The target was the bacterial small ribosomal subunit protein bS20.

Target sequence: MPITKQAIKRVRQAEKNRKHNRSRRSKMRELIKEVYDQNDKAEAEKALKEAVSYIDRMTVKGIIHKNNAARKKSQLTNYVNNL

Starting nanobody, numbered sequentially along the chain: EVQLVESGGGLVQAGDSLRLSCTASGRTFSIRSMAWFRQAPGKEREFVSVIVVGADISDYADSVRGRFSISADSAKNTVYLQMNSLKPEDTAVYYCAVRLKQGLLLSRRPDEYDHWGQGTQVTVSS

A model of the two together, with the target as the first chain:
Amino acid sequence: MPITKQAIKRVRQAEKNRKHNRSRRSKMRELIKEVYDQNDKAEAEKALKEAVSYIDRMTVKGIIHKNNAARKKSQLTNYVNNL
Amino acid sequence: EVQLVESGGGLVQAGDSLRLSCTASGRTFSIRSMAWFRQAPGKEREFVSVIVVGADISDYADSVRGRFSISADSAKNTVYLQMNSLKPEDTAVYYCAVRLKQGLLLSRRPDEYDHWGQGTQVTVSS
Repeated sequence: MPITKQAIKRVRQAEKNRKHNRSRRSKMRELIKEVYDQNDKAEAEKALKEAVSYIDRMTVKGIIHKNNAARKKSQLTNYVNNL
Repeated sequence: EVQLVESGGGLVQAGDSLRLSCTASGRTFSIRSMAWFRQAPGKEREFVSVIVVGADISDYADSVRGRFSISADSAKNTVYLQMNSLKPEDTAVYYCAVRLKQGLLLSRRPDEYDHWGQGTQVTVSS
């Protein structure tokens, strides 16, 4: 079966999007790890602000669902508040 | 108190897979993170992997990243270590450990963990 130019373009764009989203999810996970690696509340609060900002941007971009984002932010905030 | 029981160790060939289990009992609600460490003969106990209880957040030693995967089953108070593409260098006694304290939940340091299992032997022949 011949493969159309449209089908090839869609496959290439889908591959680019998957690679980009994996990179963004990886960065999100690293920012979250930074929060859990803190013992000092002031440093944990700085890390929390950065992680929450990135999670919110990921939600706006549609990379993470808003319910999943809310759960992650709540878990991180509770962790930091109890330090 | 918290008690930990590891299982799933054994003798395998290089390239094989093995899955370790660690089941916690007792006051498990106080567990903040769970980790795997390993100790080869003549070496210090070294970090393998850790997972934060109740979060989808884990970390790995560089030597096992991409080959090992940590996961948890909260209903069973059990953490698993899936070990793929095993190498002779992975031969060690594997220990499960838990952290009950706030902060440093992804710590790679053995002295940050409060309770330890008995260990399970993993032997990978060439």

All structures were computed, and each mutation's effect was inferred by comparing predicted interfaces rather than by measurement.

## Variant 1

The first mutation was A to V at position 55, in CDR2 of the binder, where the alanine made only glancing contact with target Y36 and Q75. The expected affinity was essentially unchanged, and the starting nanobody remained the best design so far. Valine rested more fully against both target residues, but the backbone hydrogen bond from neighboring binder G54 to target Q75 disappeared. The added contact and the lost bond may have offset each other.

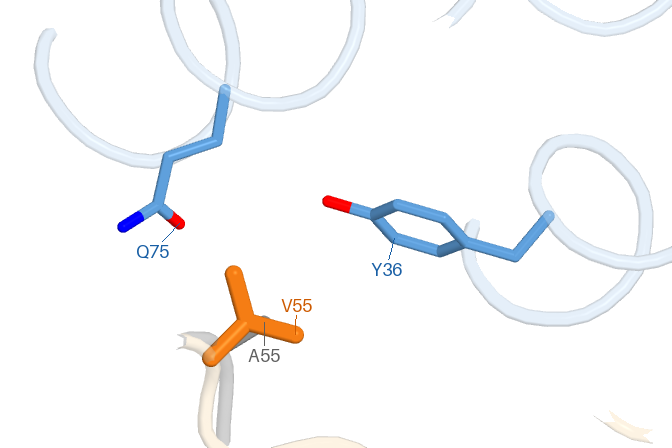
A to V at binder position 55 beside target Y36 and Q75, with the old side chain in gray, the new one in orange and target residues in blue. Only one of the repeated predictions is pictured each time, with dashes for its possible hydrogen bonds; the description keeps to bonds found in a majority of the models.

## Variant 2

In CDR3, the mutation G to K at position 103 replaced a glycine that lay in light contact with target Y36, Q38, N39, Y79 and L83. This variant was expected to be a much weaker binder and was discarded. It could not be placed reliably on the target, so no new contacts could be assigned. Glycine takes up little room and allows unusual backbone angles, and either property may have mattered with so many target residues nearby.

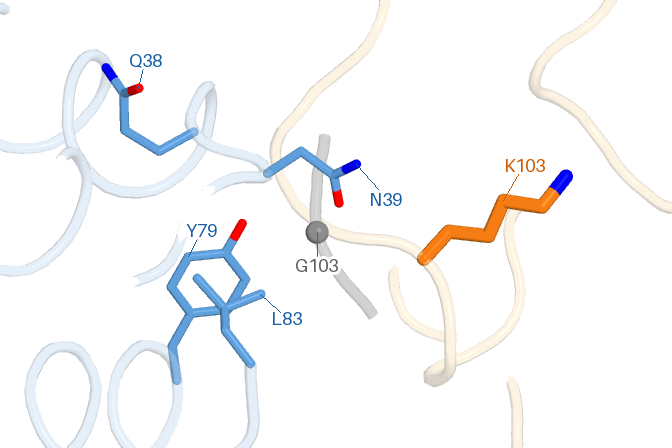
G to K at position 103, overlaid on the earlier design's pose, with target Q38, N39, Y79 and L83.

## Variant 3

Binder S58, in CDR2, formed a backbone hydrogen bond to target K33. The mutation S to R at position 58 was expected to reduce affinity sharply and was not retained. The modelled complex had no dependable arrangement. One plausible reason was that a long, positively charged side chain suited a surface bearing target R29 and K33 poorly.

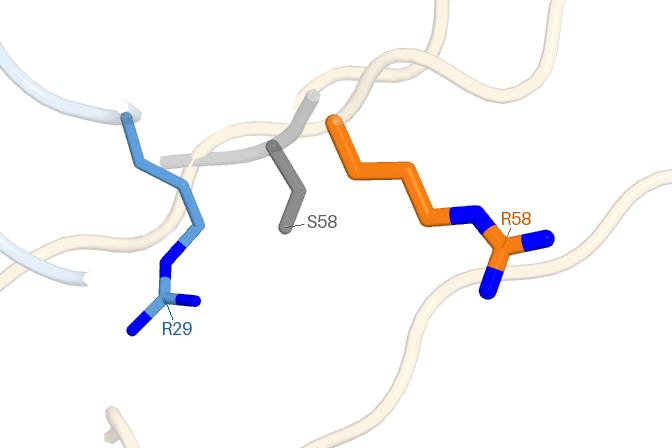
S to R at position 58, shown with target R29.

## Variant 4

The mutation D to Y at position 59 removed a CDR2 aspartate that lay against target K33 and formed a salt bridge with it. Little difference in affinity was expected, so the starting design was kept. The tyrosine found no consistent partner on the target. Elsewhere, binder Q102 came to rest on target Y79, and the binder's framework residue R65 was no longer near the like charge of target K33. These shifts may have compensated for the salt bridge, or the bridge may have contributed little.

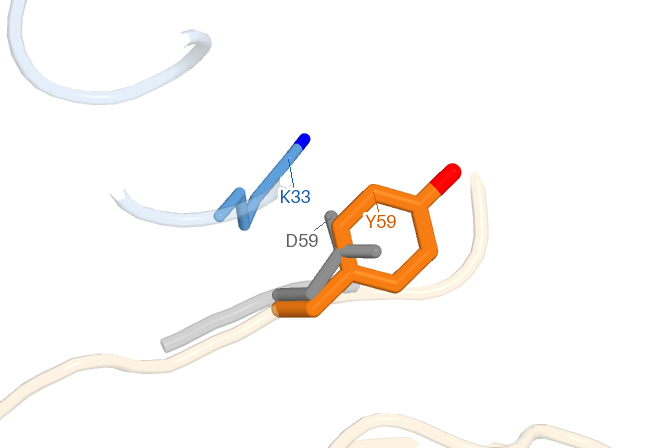
D to Y at position 59, shown with target K33.

## Variant 5

L to I at position 104 altered a CDR3 residue that touched target N39 and was hydrogen-bonded, backbone to backbone, with target Q38. A much weaker binder was expected, and leucine stayed. No trustworthy binding mode emerged for the variant. Isoleucine matches leucine in size and hydrophobicity but branches closer to the main chain, which suggested that side-chain shape mattered where the two backbones met.

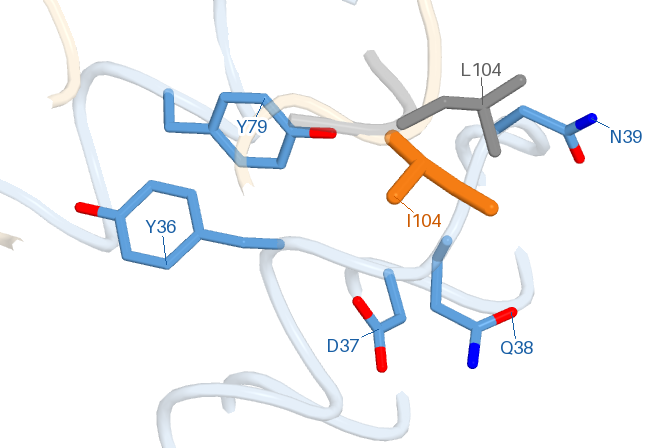
L to I at position 104, shown with target Y36, D37, Q38, N39 and Y79.

## Variant 6

The mutation G to E at position 103 put an acidic side chain on the CDR3 glycine that skirted target Y36, Q38, N39, Y79 and L83. It was expected to reduce affinity greatly and was rejected. As with lysine, the position of the nanobody on the target became uncertain. Since opposite charges had the same effect, limited space or a need for glycine's flexibility was a likelier explanation than electrostatics.

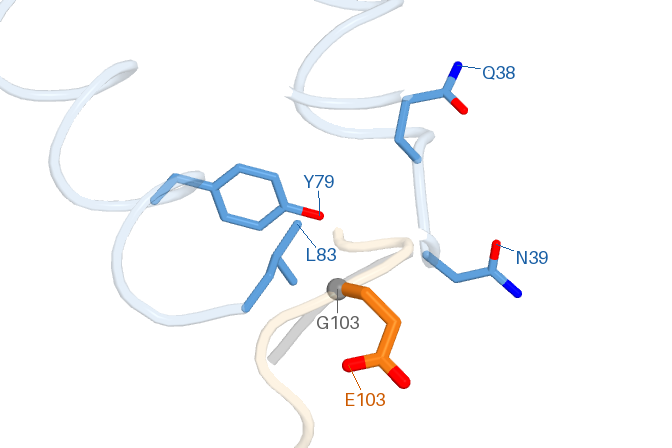
G to E at position 103, shown with target Q38, N39, Y79 and L83.

## Variant 7

S to N at position 58 exchanged one neutral polar residue for another at the CDR2 site whose backbone bonded to target K33. The variant was expected to bind about as well as the starting design, which it did not replace. Asparagine preserved the hydrogen bond, as might be anticipated for an interaction made by the main chain. Taken with the arginine result, this suggested that the site accepted a modest neutral side chain more readily than a long cationic one.

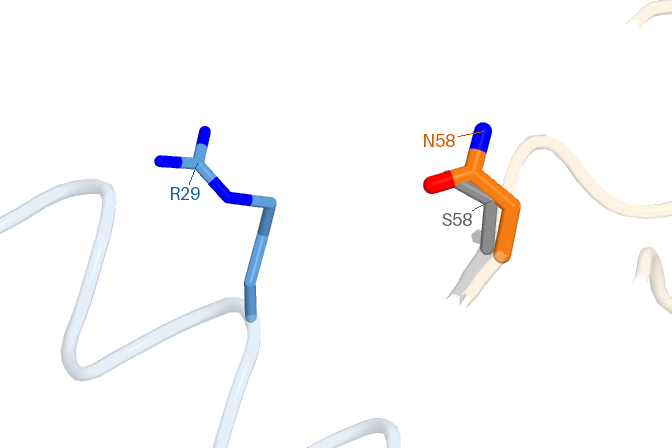
S to N at position 58, shown with target R29.

## Variant 8

Binder I57, in CDR2, sat against target I32 and Y36. The mutation I to F at position 57 was expected to enhance affinity, and this variant became the best design so far.

The phenylalanine kept those contacts and also reached target R29 and K33. Binder S58 gained a backbone hydrogen bond to R29, and binder D59 gained a salt bridge with it. Binder R65 now lay near R29 instead of K33, while binder L105 lost its side-chain contact with target Y36. The broader ring probably helped by covering more of the target helix, including the nonpolar stems of its basic residues, although the new polar contacts may also have contributed.

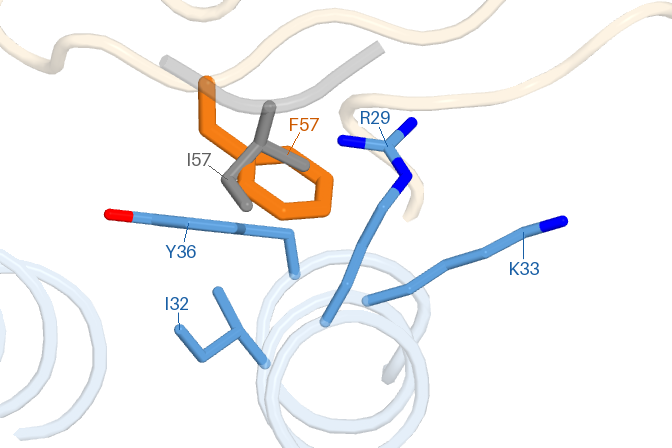
I to F at position 57, shown with target R29, I32, K33 and Y36.

## Variant 9

The mutation F to E at position 57 replaced the newly introduced ring, which contacted target R29, I32, K33 and Y36, with an acidic side chain. The resulting nanobody was expected to be a much stronger binder. It was carried forward as the best design so far.

Glutamate still lay against target I32 and Y36 and added a salt bridge with target K72. Binder D56 gained a backbone hydrogen bond to target Q75, binder G103 gained one to target Y79, and binder Q102 settled against target L83. The hydrogen bond from binder S58 to target R29 was lost, as were the salt bridges from binder D59 to R29 and K33. Glutamate probably suited the site because its methylene groups supplied some of the nonpolar contact that isoleucine and phenylalanine had made, while its carboxylate paired with a lysine. Because both loops changed their contacts, the gain could not be assigned to that salt bridge alone.

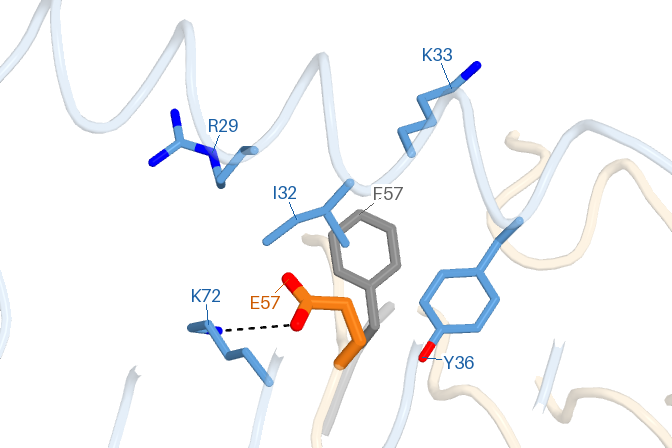
F to E at position 57, shown with target R29, I32, K33, Y36 and K72.

## Variant 10

In the E57 design, binder L104 leaned on target D37 and formed main-chain hydrogen bonds with target Y36 and D37. L to F at position 104 was expected to cause a large reduction in affinity and was not adopted. The prediction did not settle on a credible complex. A rigid aromatic ring may have been hard to accommodate so near the paired backbones, and the earlier isoleucine result likewise indicated that hydrophobicity alone was insufficient.

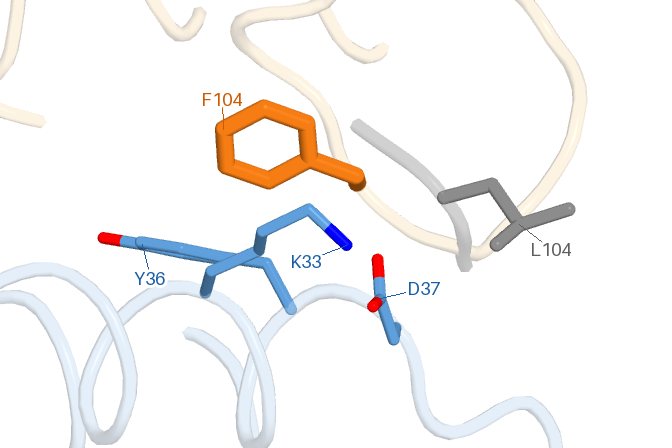
L to F at position 104, shown with target K33, Y36 and D37.

## Variant 11

A to T at position 55 added a hydroxyl and a methyl group to the CDR2 alanine, which by now rested against target Q75. The variant was expected to be a far weaker binder than the best design so far and was set aside. Its placement on the target was unreliable. The similarly shaped valine had been tolerated in the starting design, so branching alone could not explain the result. Either the polar hydroxyl was unsuitable or the E57 interface left less room here.

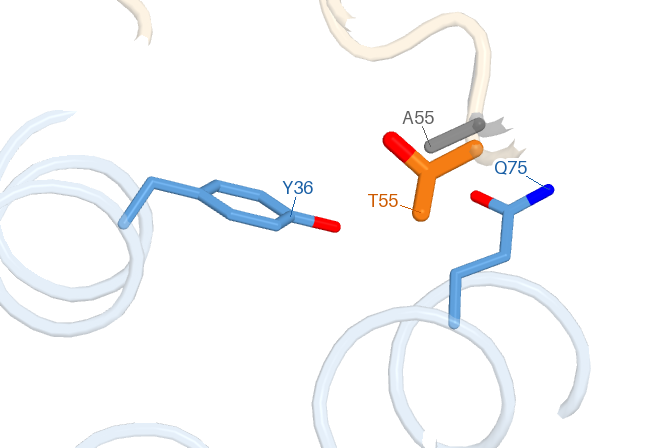
A to T at position 55, overlaid on the earlier design's pose, with target Y36 and Q75.

## Variant 12

Binder D56, in CDR2, formed a salt bridge with target R71 and a backbone hydrogen bond to target Q75. The mutation D to E at position 56 lengthened the side chain by a methylene group while keeping its charge. It was expected to reduce affinity substantially, and aspartate was retained. No well-defined complex was obtained, which suggested that the reach of the carboxylate, or aspartate's influence on the loop conformation, mattered in addition to charge.

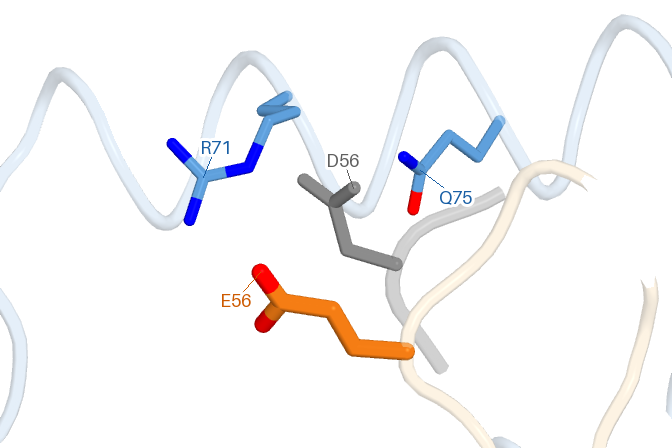
D to E at position 56, shown with target R71 and Q75.

## Variant 13

The mutation V to I at position 52 slightly enlarged a CDR2 residue that lay against target Y36. The expected result was a much weaker binder, so the best design so far stood. Isoleucine still contacted Y36, and the only other difference was that binder R65 no longer sat near the like charge of target R29. These contacts did not explain the loss.

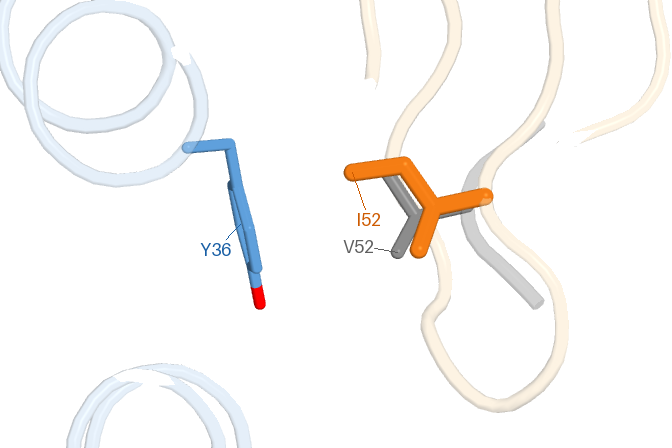
V to I at position 52, shown with target Y36.

## Variant 14

A to I at position 55 placed a larger, wholly nonpolar side chain where alanine touched target Q75. This mutation was expected to reduce affinity markedly and was dropped. The variant could not be positioned with any certainty. Since threonine and isoleucine differ in polarity yet fared alike, crowding was the simpler inference. Valine had been tested only before position 57 changed, when position 55 made looser contact with the target.

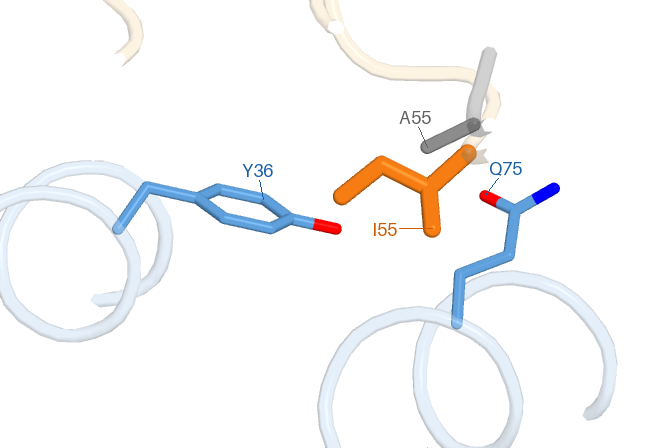
A to I at position 55, overlaid on the earlier design's pose, with target Y36 and Q75.

## Variant 15

L to P at position 104 introduced a ring into the CDR3 backbone where leucine touched target D37 and bonded to the main chain of target Y36 and D37. The variant was expected to be a weaker binder and was not carried forward.

Proline, which has no amide hydrogen to donate, stayed in contact with D37 but lost the backbone pairing. Binder G103 and L105 gained backbone hydrogen bonds to target N39 and D37, respectively, and binder L106 came against target Y36. These contacts apparently made up only part of what leucine had provided.

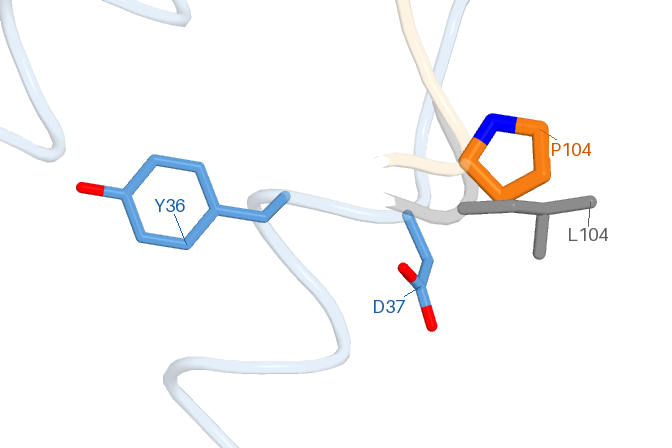
L to P at position 104, shown with target Y36 and D37.

## Variant 16

The mutation L to G at position 104 removed the side chain that rested on target D37, at the residue paired with the backbone of target Y36 and D37. Affinity was expected to fall, and leucine was again kept. Glycine maintained the main-chain hydrogen bonds but lost the side-chain contact. The backbone pairing therefore seemed insufficient by itself, with leucine probably contributing both a well-fitting surface and some restraint on the loop.

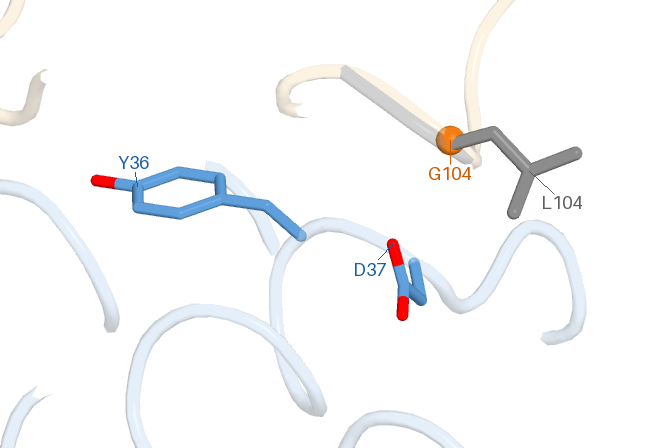
L to G at position 104, shown with target Y36 and D37.

## Variant 17

Binder G54, in CDR2, only grazed target Q75 in the best design so far. G to S at position 54 was expected to yield a much weaker binder and was rejected. No reliable binding mode was found. So slight a contact offered little explanation, although the loop may have needed a backbone conformation that glycine adopts more easily than serine.

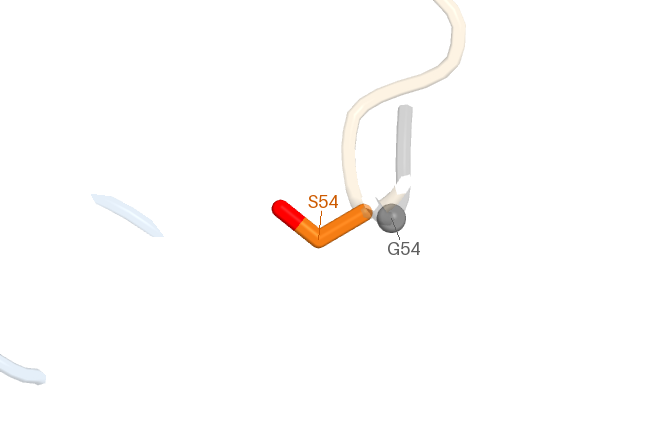
G to S at position 54, overlaid on the earlier design's pose, with no target residue near enough to be drawn.

## Final design and target preferences

The best design overall was variant 9, which differed from the starting nanobody only by I to E at position 57. Its interface was predicted with confidence, and it was expected to be a much stronger binder than the starting design.

Final sequence: EVQLVESGGGLVQAGDSLRLSCTASGRTFSIRSMAWFRQAPGKEREFVSVIVVGADESDYADSVRGRFSISADSAKNTVYLQMNSLKPEDTAVYYCAVRLKQGLLLSRRPDEYDHWGQGTQVTVSS

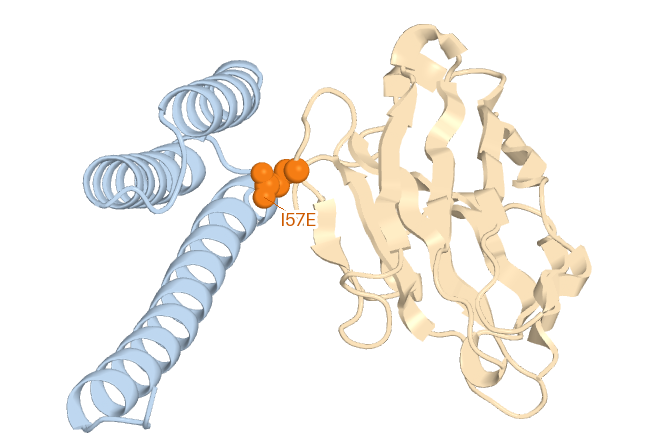
The whole final complex, with the target in pale blue, the binder in pale orange and the side chain that differs from the start as orange spheres.

The predictions favored a binder that gathered around target Y36 while offering acidic groups to target R71 and K72. In CDR2, glutamate was preferred at position 57, where it combined contact with target I32 and Y36 with a salt bridge to K72. The shorter aspartate was preferred at position 56, opposite R71. Valine at 52, glycine at 54 and alanine at 55 were best left unenlarged in the final interface. Positions 58 and 59 were more permissive in the starting design, accepting asparagine and tyrosine, respectively, without expected gain.

In CDR3, the predictions favored glycine at 103, bonded to target Y79, and leucine at 104, paired with the target backbone at Y36 and D37. Binder Q102 against target L83, L105 against Y36 and Y79, and L106 against K33 completed the interface, although these positions were not varied. The changes to avoid, according to the predictions, were arginine at 58, long charged side chains at 103, reshaping or removing the leucine side chain at 104, and even modest additions of bulk at 52, 54, 55 and 56 once E57 was in place.